# Side-chain replacements in a nanobody designed against 5-hydroxyisourate hydrolase

Target, bacterial 5-hydroxyisourate hydrolase: MSQTRIHQLKQILLACALAGATTFAAAAPNPLSVHVLDLQSGQPTAGVRVTLEQRAGEGWRALAAGVTNAQGRIAALYPEDKAMAAGDYRIVFETGEHYARLKQDTFFPRIPVEFKVGGSAQHYHVPLLLSPFGYSTYRGN

Starting nanobody, numbered sequentially: QVQLVETGGGLVQPGGSLRLSCTASGFTGKIGLATWYRQAPGKQRELVAVIIVAIGKINYTDSVRGRFTISRDNTKNMVYLQMNSLKPEDTAVYYCNVDLEDSWGQGTQVTVSS

Predicted structure:
């Protein structure tokens, strides 16, 4: 076997090794996510409009909005490419319009959830366990 | 990918007891919410029990209150349903869920019959 063939094989193997060593860094996760679940059936609640607000004086300023996907989630509710500043926030779930589209009655025109951001936490998850006449929410994982 | 596996079902006489177990393999966090549902043939899946760990809240559907007990093992990511005083209307496939995961296990069959 000629030295030229051995040299070409070494170059090919080196190029493959270098090409195969490329890794891609994962994008940083968004600091805020929500999940809406129909408590009675265990099914996700898609199509719920959700607004994120930040306290501004005695009122609230809208920062972002989204709609729950087929899994009942908004994985990235906070504005992209921004660190979540410490402060008081409110998530407003437009559950009343959701039930209106289903021609169902509900006790709640909408469900506001106020929460604080601070300390060392890097991600906030806010589940909403939803029924027409009751709900539960908590800081999720 | 979280996979849910329910076990512990079987055939039992009315008045008997069963303990169901739920394993959440592939789950990387601590369980914050655990639920049990059941589905009888030809019926919609219905809530049986829920535990919201973060606030220590446990609730049951009316038809099982006082007979069933939901619990979890904090160290093993396992969820349990102790079912006492079983009745024929408890016959169903039982499903667990953790943290609102959109995947479901195959369930475990509970049959209450003489």
């Amino acid at each position: 076997m000629s030295q030229t063939r051995i040299h070409q094989l070494k170059q090919i193997l080196l190029a493959c090794a270098l090409a195969g060593a490329t890794t891609f860094a994962a994008a940083a996760p968004n600091p805020l996510s929500v999940h809406v679940l129909d408590l009675q059936s265990g099914q996700p609640t898609a199509g719920v409009r959700v607004t994120l607000e930040q306290r501004a004086g005695e009122g609230w300023r809208a920062l972002a909005a989204g709609v729950t996907n087929a899994q009942g989630r908004i994985a990235a509710l906070y504005p992209e490419d921004k660190a979540m500043a410490a402060g008081d926030y409110r998530i407003v779930f437009e559950t009343g319009e959701h039930y209106a589209r289903l021609k169902q009655d509900t006790f709640f025109p909408r469900i506001p959830v106020e929460f604080k951001v601070g300390g060392s936490a890097q991600h906030y998850h806010v589940p909403l366990l939803l029924s027409p006449f009751g709900y539960s929410t908590y800081r999720g994982n | 990918q979280v996979q849910l596996v329910e076990t512990g079902g079987g055939l039992v006489q009315p008045g008997g007891s069963l303990r169901l177990s739920c394993t959440a393999s592939g789950f990387t966090g601590k369980i914050g919410l655990a639920t049990w549902y059941r589905q009888a043939p030809g019926k919609q899946r219905e809530l049986v029990a829920v535990i919201i760990v973060a606030i220590g809240k446990i609730n049951y559907t009316d038809s099982v209150r006082g007979r069933f007990t939901i619990s979890r093992d904090n160290t093993k990511n396992m969820v349990y349903l102790q079912m006492n005083s079983l009745k024929p209307e408890d016959t169903a496939v039982y499903y667990c869920n953790v943290d609102l995961e959109d995947s479901w296990g195959q369930g475990t069959q509970v049959t209450v019959s003489s």

Every structure and change in binding described here is computed, not measured.

## Trial 1

Q: The starting nanobody is the first parent sequence, the design to beat. Its D99, in CDR3, hydrogen-bonds to the target's N141. True or false: the D99L variant is predicted to bind less tightly than the parent.

A: True, far less tightly, and the replacement is dropped. No reliable binding pose emerges. Leucine's side chain cannot hydrogen-bond, so losing the polar link is a plausible cause.

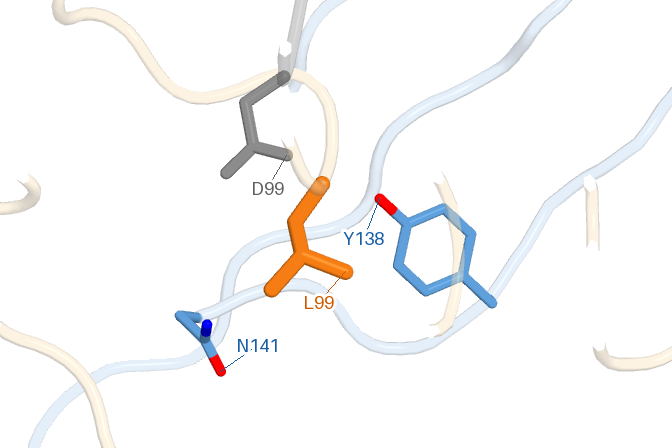
D99L near the target's Y138 and N141, with the old side chain gray, the new one orange and target residues blue. In every panel, a dashed line is a polar contact in that particular model; the text goes by what most predictions agree on, which may be fewer bonds.

## Trial 2

Q: The binder's L33, in CDR1, rests on the target's L129, while I52, in CDR2, touches L129 and Y138. Do L33M and I52M together improve complementarity?

A: No, predicted binding worsens sharply, and the complex cannot be modelled with confidence. Methionine is hydrophobic too, but longer and more flexible, so it may fit this patch less snugly. The pair is discarded, with the blame unassigned.

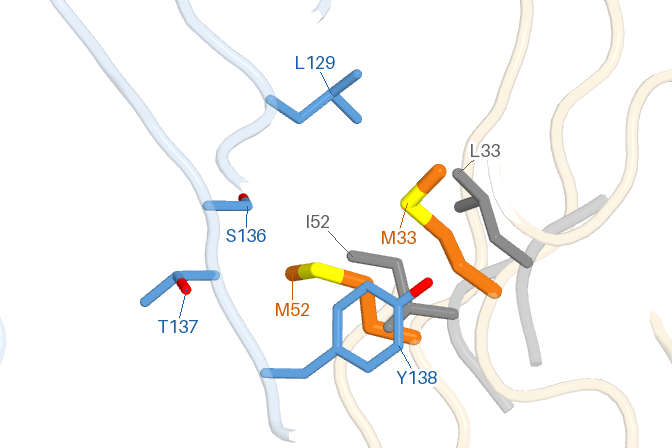
L33M and I52M beside the target's L129, S136, T137 and Y138.

## Trial 3

Q: The binder's L100, in CDR3, lies against the target's H35, L37, P127 and L129, and its backbone hydrogen-bonds to R73. What is the predicted effect of L100N on binding?

A: Negative. The variant has no dependable pose and is set aside. Asparagine is close to leucine in size, but its polar amide probably makes a poor partner for this largely hydrophobic surface.

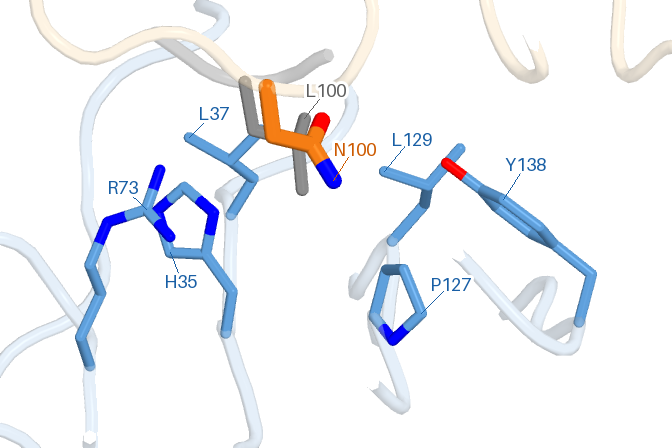
L100N among the target's H35, L37, R73, P127, L129 and Y138.

## Trial 4

Q: The binder's K57, in CDR2, only grazes the target's S136, and E101, in CDR3, has no lasting contact. Are K57R and E101R together tolerated without loss of predicted affinity?

A: No, much of it is lost, and neither is kept. The binder's placement becomes uncertain. Such faint original contacts explain little, though reversing the charge at 101 could be unfavorable near the target's positive R73.

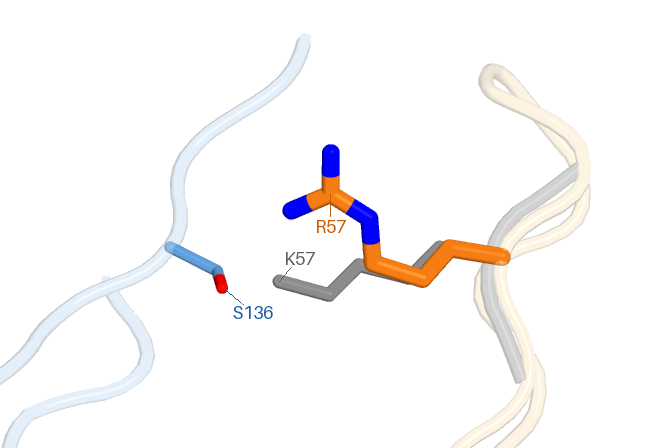
K57R near the target's S136, with the variant laid onto the parent's pose.

## Trial 5

Q: The binder's I52 sits on the target's L129 and Y138, and D102, in CDR3, brushes Q71. What do I52T and D102T together do to the interaction?

A: They are predicted to loosen it greatly, leaving no trustworthy pose, so the parent stands. Threonine offers less hydrophobic surface at 52 and removes a negative charge at 102. Either could be responsible.

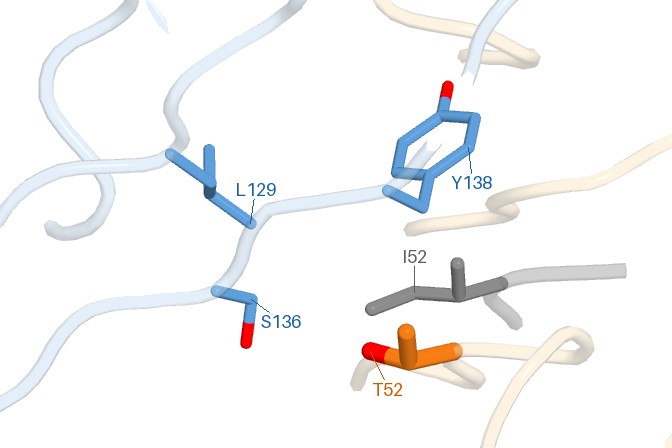
I52T beside the target's L129, S136 and Y138.

## Trial 6

Q: The binder's A54, in CDR2, lightly touches the target's Y138, as D102 does Q71. If I order the variant with A54I and D102A, should I expect better or worse binding than the parent's?

A: Worse; predicted binding drops steeply, no convincing complex forms, and both are rejected. Isoleucine may crowd position 54, or the acid at 102 may matter more than its light contact suggests.

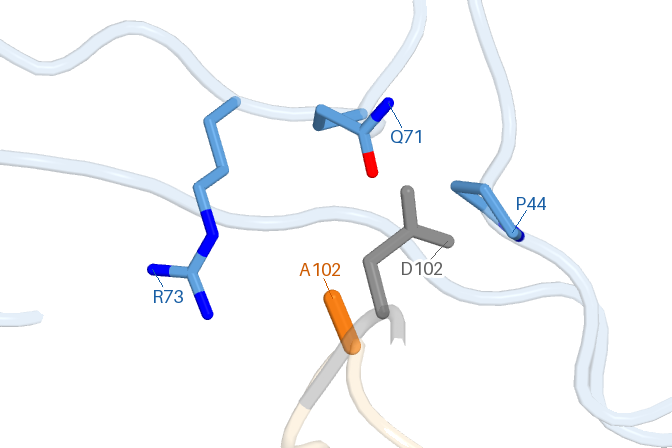
D102A near the target's P44, Q71 and R73.

## Trial 7

Q: The binder's G29, in CDR1, makes no consistent contact with the target. True or false: the G29K variant is predicted to bind less tightly than the parent.

A: False; it is predicted to bind more tightly, and G29K joins the parent sequence. The lysine lies against the target's N141, the last residue of the chain shown. Its long side chain probably supplies contact surface that glycine cannot.

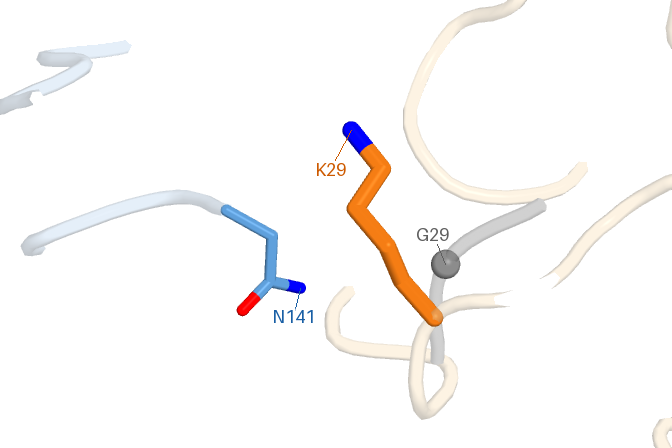
G29K beside the target's N141.

## Trial 8

Q: In the new parent, the binder's E101 just reaches the target's R73. Does E101G improve complementarity?

A: No, modelled binding becomes far worse, and E101 stays. Glycine makes no steady contact, and the binder's framework shifts: Y37 loses its hydrogen bond to the backbone of the target's L39 and its packing on S41, while L47 loses its backbone hydrogen bond with Q40.

New contacts, from the binder's L47 to the target's G42 and from K57 to S136, do not compensate. Glycine may make CDR3 too flexible, and it removes a negative charge near R73.

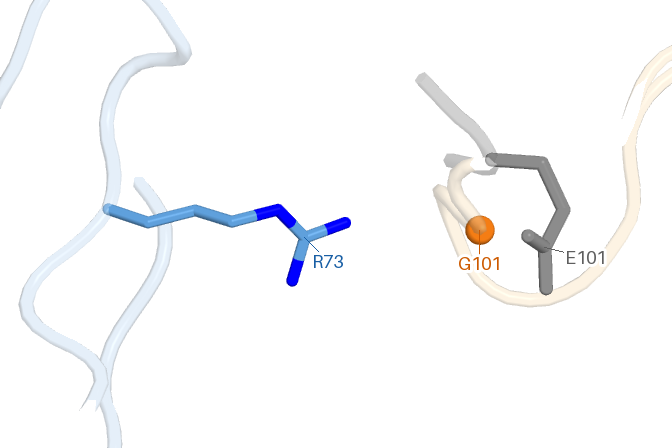
E101G near the target's R73.

## Trial 9

Q: The binder's V53, in CDR2, has no persistent contact with the target. What is the predicted effect of V53I?

A: Negative, so valine remains. Isoleucine makes no steady contact either, yet the same framework contacts vanish as in trial 8. The binder's L33 gains packing on the target's Y138, and Y37 and R45 gain hydrogen bonds to G42 and Q43, respectively. The extra bulk may act indirectly, by changing how the binder sits.

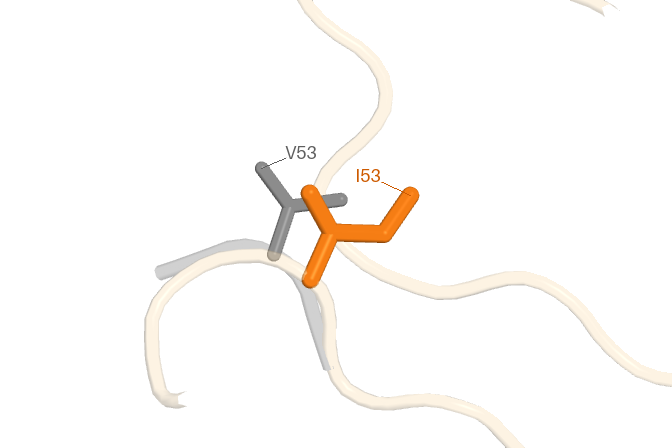
V53I, with no target residue close enough to be drawn.

## Trial 10

Q: In the current parent, the binder's D102 packs against the target's Q71 and forms a salt bridge with R73. Is D102N tolerated without loss of predicted affinity?

A: No, affinity is predicted to fall, and aspartate is retained. Asparagine hydrogen-bonds to Q71, but the salt bridge disappears, as does the contact between the binder's K29 and the target's N141. Because the two side chains are so similar in shape, charge is the likely difference.

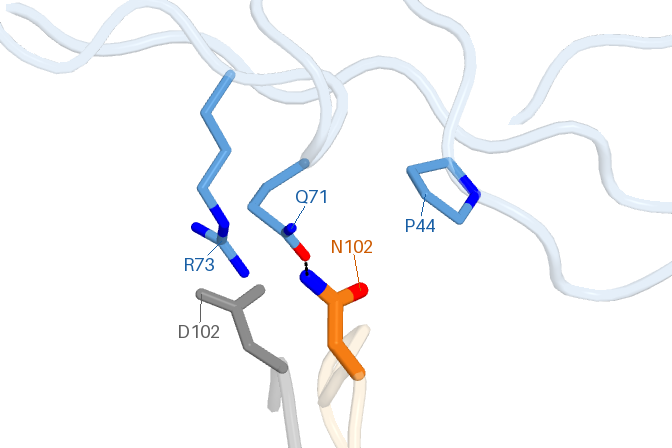
D102N near the target's P44, Q71 and R73.

## Trial 11

Q: The binder's D99 still hydrogen-bonds to the target's N141. What does D99N do to the interaction?

A: It loosens the modelled interaction and is not adopted. Asparagine could hydrogen-bond in principle, but holds no steady contact here, and a bond gained between the binder's R45 and the backbone of the target's S41 does not make up for it. Together with D99L, this suggests that the position favors the carboxylate itself.

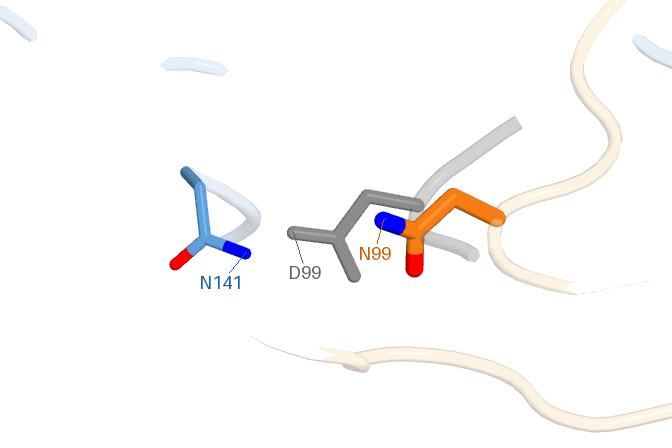
D99N near the target's N141.

## Trial 12

Q: The binder's I55, in CDR2, skims the target's T137 and Y138, and E101 skims R73. If I order the variant with I55T and E101G, should I expect better or worse binding?

A: Worse; predicted binding drops heavily, no pose is credible, and the parent is unchanged. E101G was very damaging alone, so this says little about I55T beyond its failure to rescue that loss.

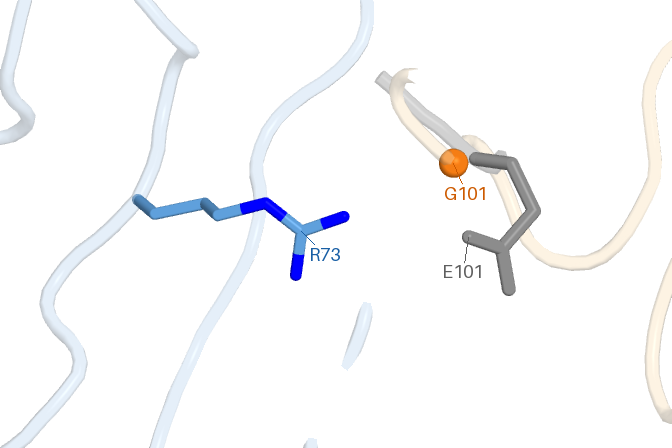
E101G shown with the target's R73.

## Trial 13

Q: The binder's L33 rests on the target's L129. True or false: with L33M alone, the variant is predicted to bind less tightly than the parent.

A: True, and by a wide margin, so leucine stays. Methionine keeps the contact with L129 and even reaches Y138, so the contacts do not explain the loss. Leucine's branched shape may fit better, and touching more of the target need not mean a better design.

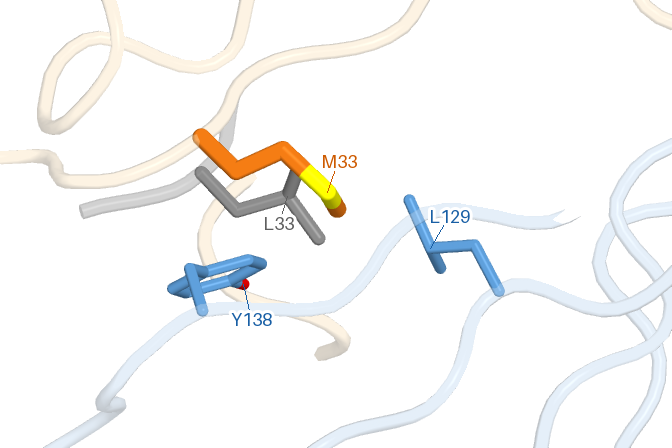
L33M beside the target's L129 and Y138.

## Trial 14

Q: The binder's A54 now lies against the target's Y138, while L100 touches H35 and L37 and hydrogen-bonds through its backbone to R73. Do A54P and L100F together improve complementarity?

A: Yes, predicted binding improves, and both join K29 in the parent sequence. Proline keeps the contact with Y138. Phenylalanine packs against L37 and L129 instead of H35 and L37, preserving the backbone bond to R73.

Proline may stiffen CDR2 beside the tyrosine ring, and phenylalanine may cover the target's leucines more fully. Since they arrive together, neither can claim the gain alone.

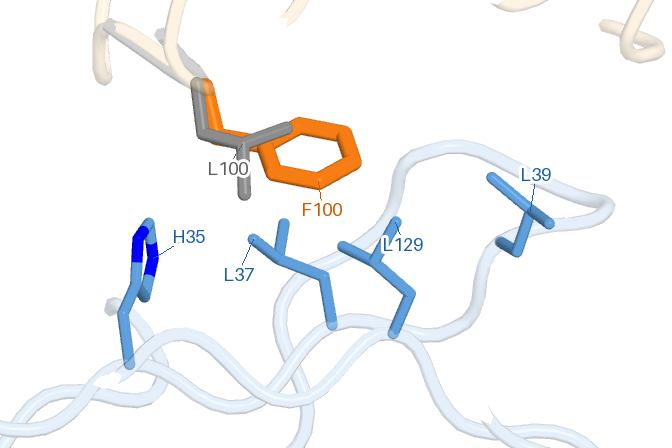
L100F among the target's H35, L37, L39 and L129.

## Trial 15

Q: In this parent, the binder's L33 again sits on the target's L129. What is the predicted effect of L33G?

A: Negative, strongly so, and it is discarded. Glycine loses the contact, the binder's K29 and K30 lose hydrogen bonds to the target's N141, and F100 loses its backbone bond to R73. F100 does reach Y138, and E101 forms a salt bridge with R73, but these are not enough.

With both methionine and glycine faring badly, position 33 appears to need a hydrophobic side chain of a particular shape.

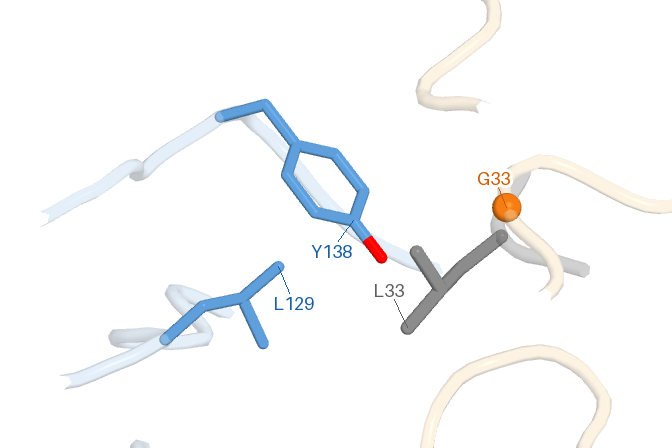
L33G near the target's L129 and Y138.

## Trial 16

Q: The binder's P54 packs against the target's Y138. Is P54T tolerated without loss of predicted affinity?

A: No, the model predicts a loss, and proline is kept. Threonine only grazes Y138 and R139, and the binder's K29 loses its hydrogen bond to the backbone of the target's N141. A compact, nonpolar ring probably suits the tyrosine better than a branched side chain bearing a hydroxyl.

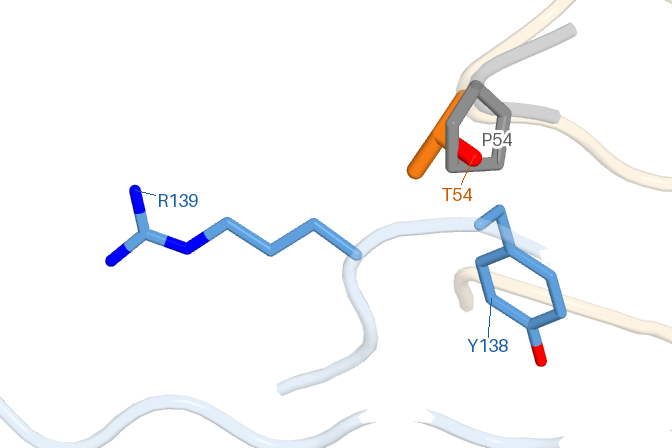
P54T near the target's Y138 and R139.

## Trial 17

Q: The binder's K57 now hydrogen-bonds to the target's S136. What does K57H do to the interaction?

A: Nothing notable; the predicted interaction holds, and with no gain the parent keeps lysine. Histidine makes no lasting contact, which suggests that the bond to S136 contributes little, as is common when water can readily substitute for a partner.

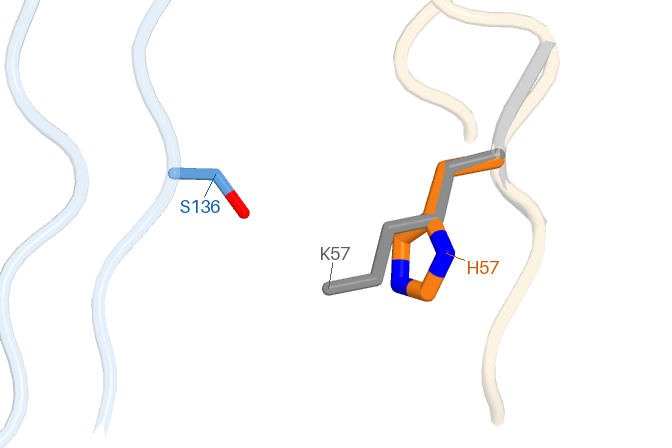
K57H near the target's S136.

## Trial 18

Q: The binder's K29 packs against the target's N141 and hydrogen-bonds to its backbone, while P54 rests on Y138. If I order the variant with K29G and P54A, should I expect better or worse binding?

A: Worse; predicted binding drops, so neither reversion is kept. Alanine still touches Y138, but glycine loses hold of N141. That fits the benefit of lysine in trial 7, although this pair cannot show how much proline contributes.

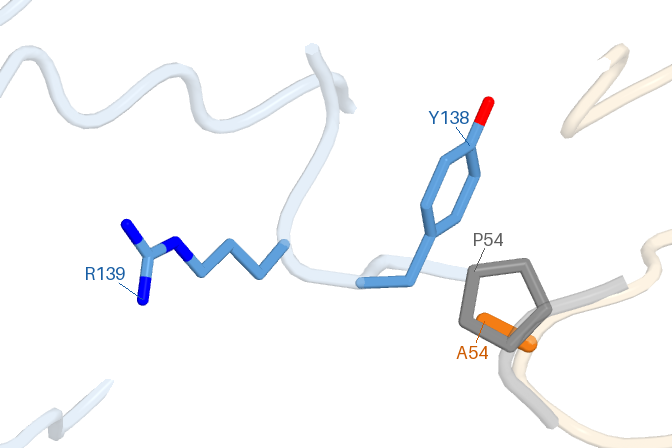
P54A beside the target's Y138 and R139.

## The final design and what the target favors

The best design carries G29K, A54P and L100F: QVQLVETGGGLVQPGGSLRLSCTASGFTKKIGLATWYRQAPGKQRELVAVIIVPIGKINYTDSVRGRFTISRDNTKNMVYLQMNSLKPEDTAVYYCNVDFEDSWGQGTQVTVSS

It is predicted to bind far better than the starting nanobody, with moderate confidence in the modelled interface.

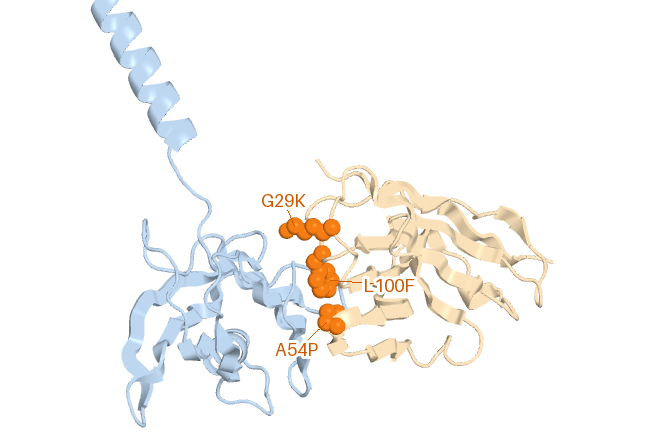
The final complex, with the target pale blue, the binder pale orange and the side chains that differ from the start as orange spheres.

The predictions favor well-fitted hydrophobic side chains over the target's L37, L129 and Y138. On the binder, that means leucine at 33, phenylalanine or leucine at 100, and proline rather than threonine at 54. Isoleucine at 52 covers the same patch, though it was only replaced alongside other residues.

Around that patch, they favor lysine at binder position 29, reaching the target's N141, and aspartate at 102, pairing with R73. D99 and E101 are also worth keeping, even though neither is a prominent contact in the final model. The framework's Y37 and L47, never replaced here, hold the target's loop from L39 to G42, and variants that loosened this grip fared worse. Position 57 appears more forgiving, at least of histidine.

The predictions argue against removing CDR3's negative charges, placing a polar amide at 100, using methionine or glycine at 33, and enlarging V53 to isoleucine, even though that residue makes no steady contact with the target.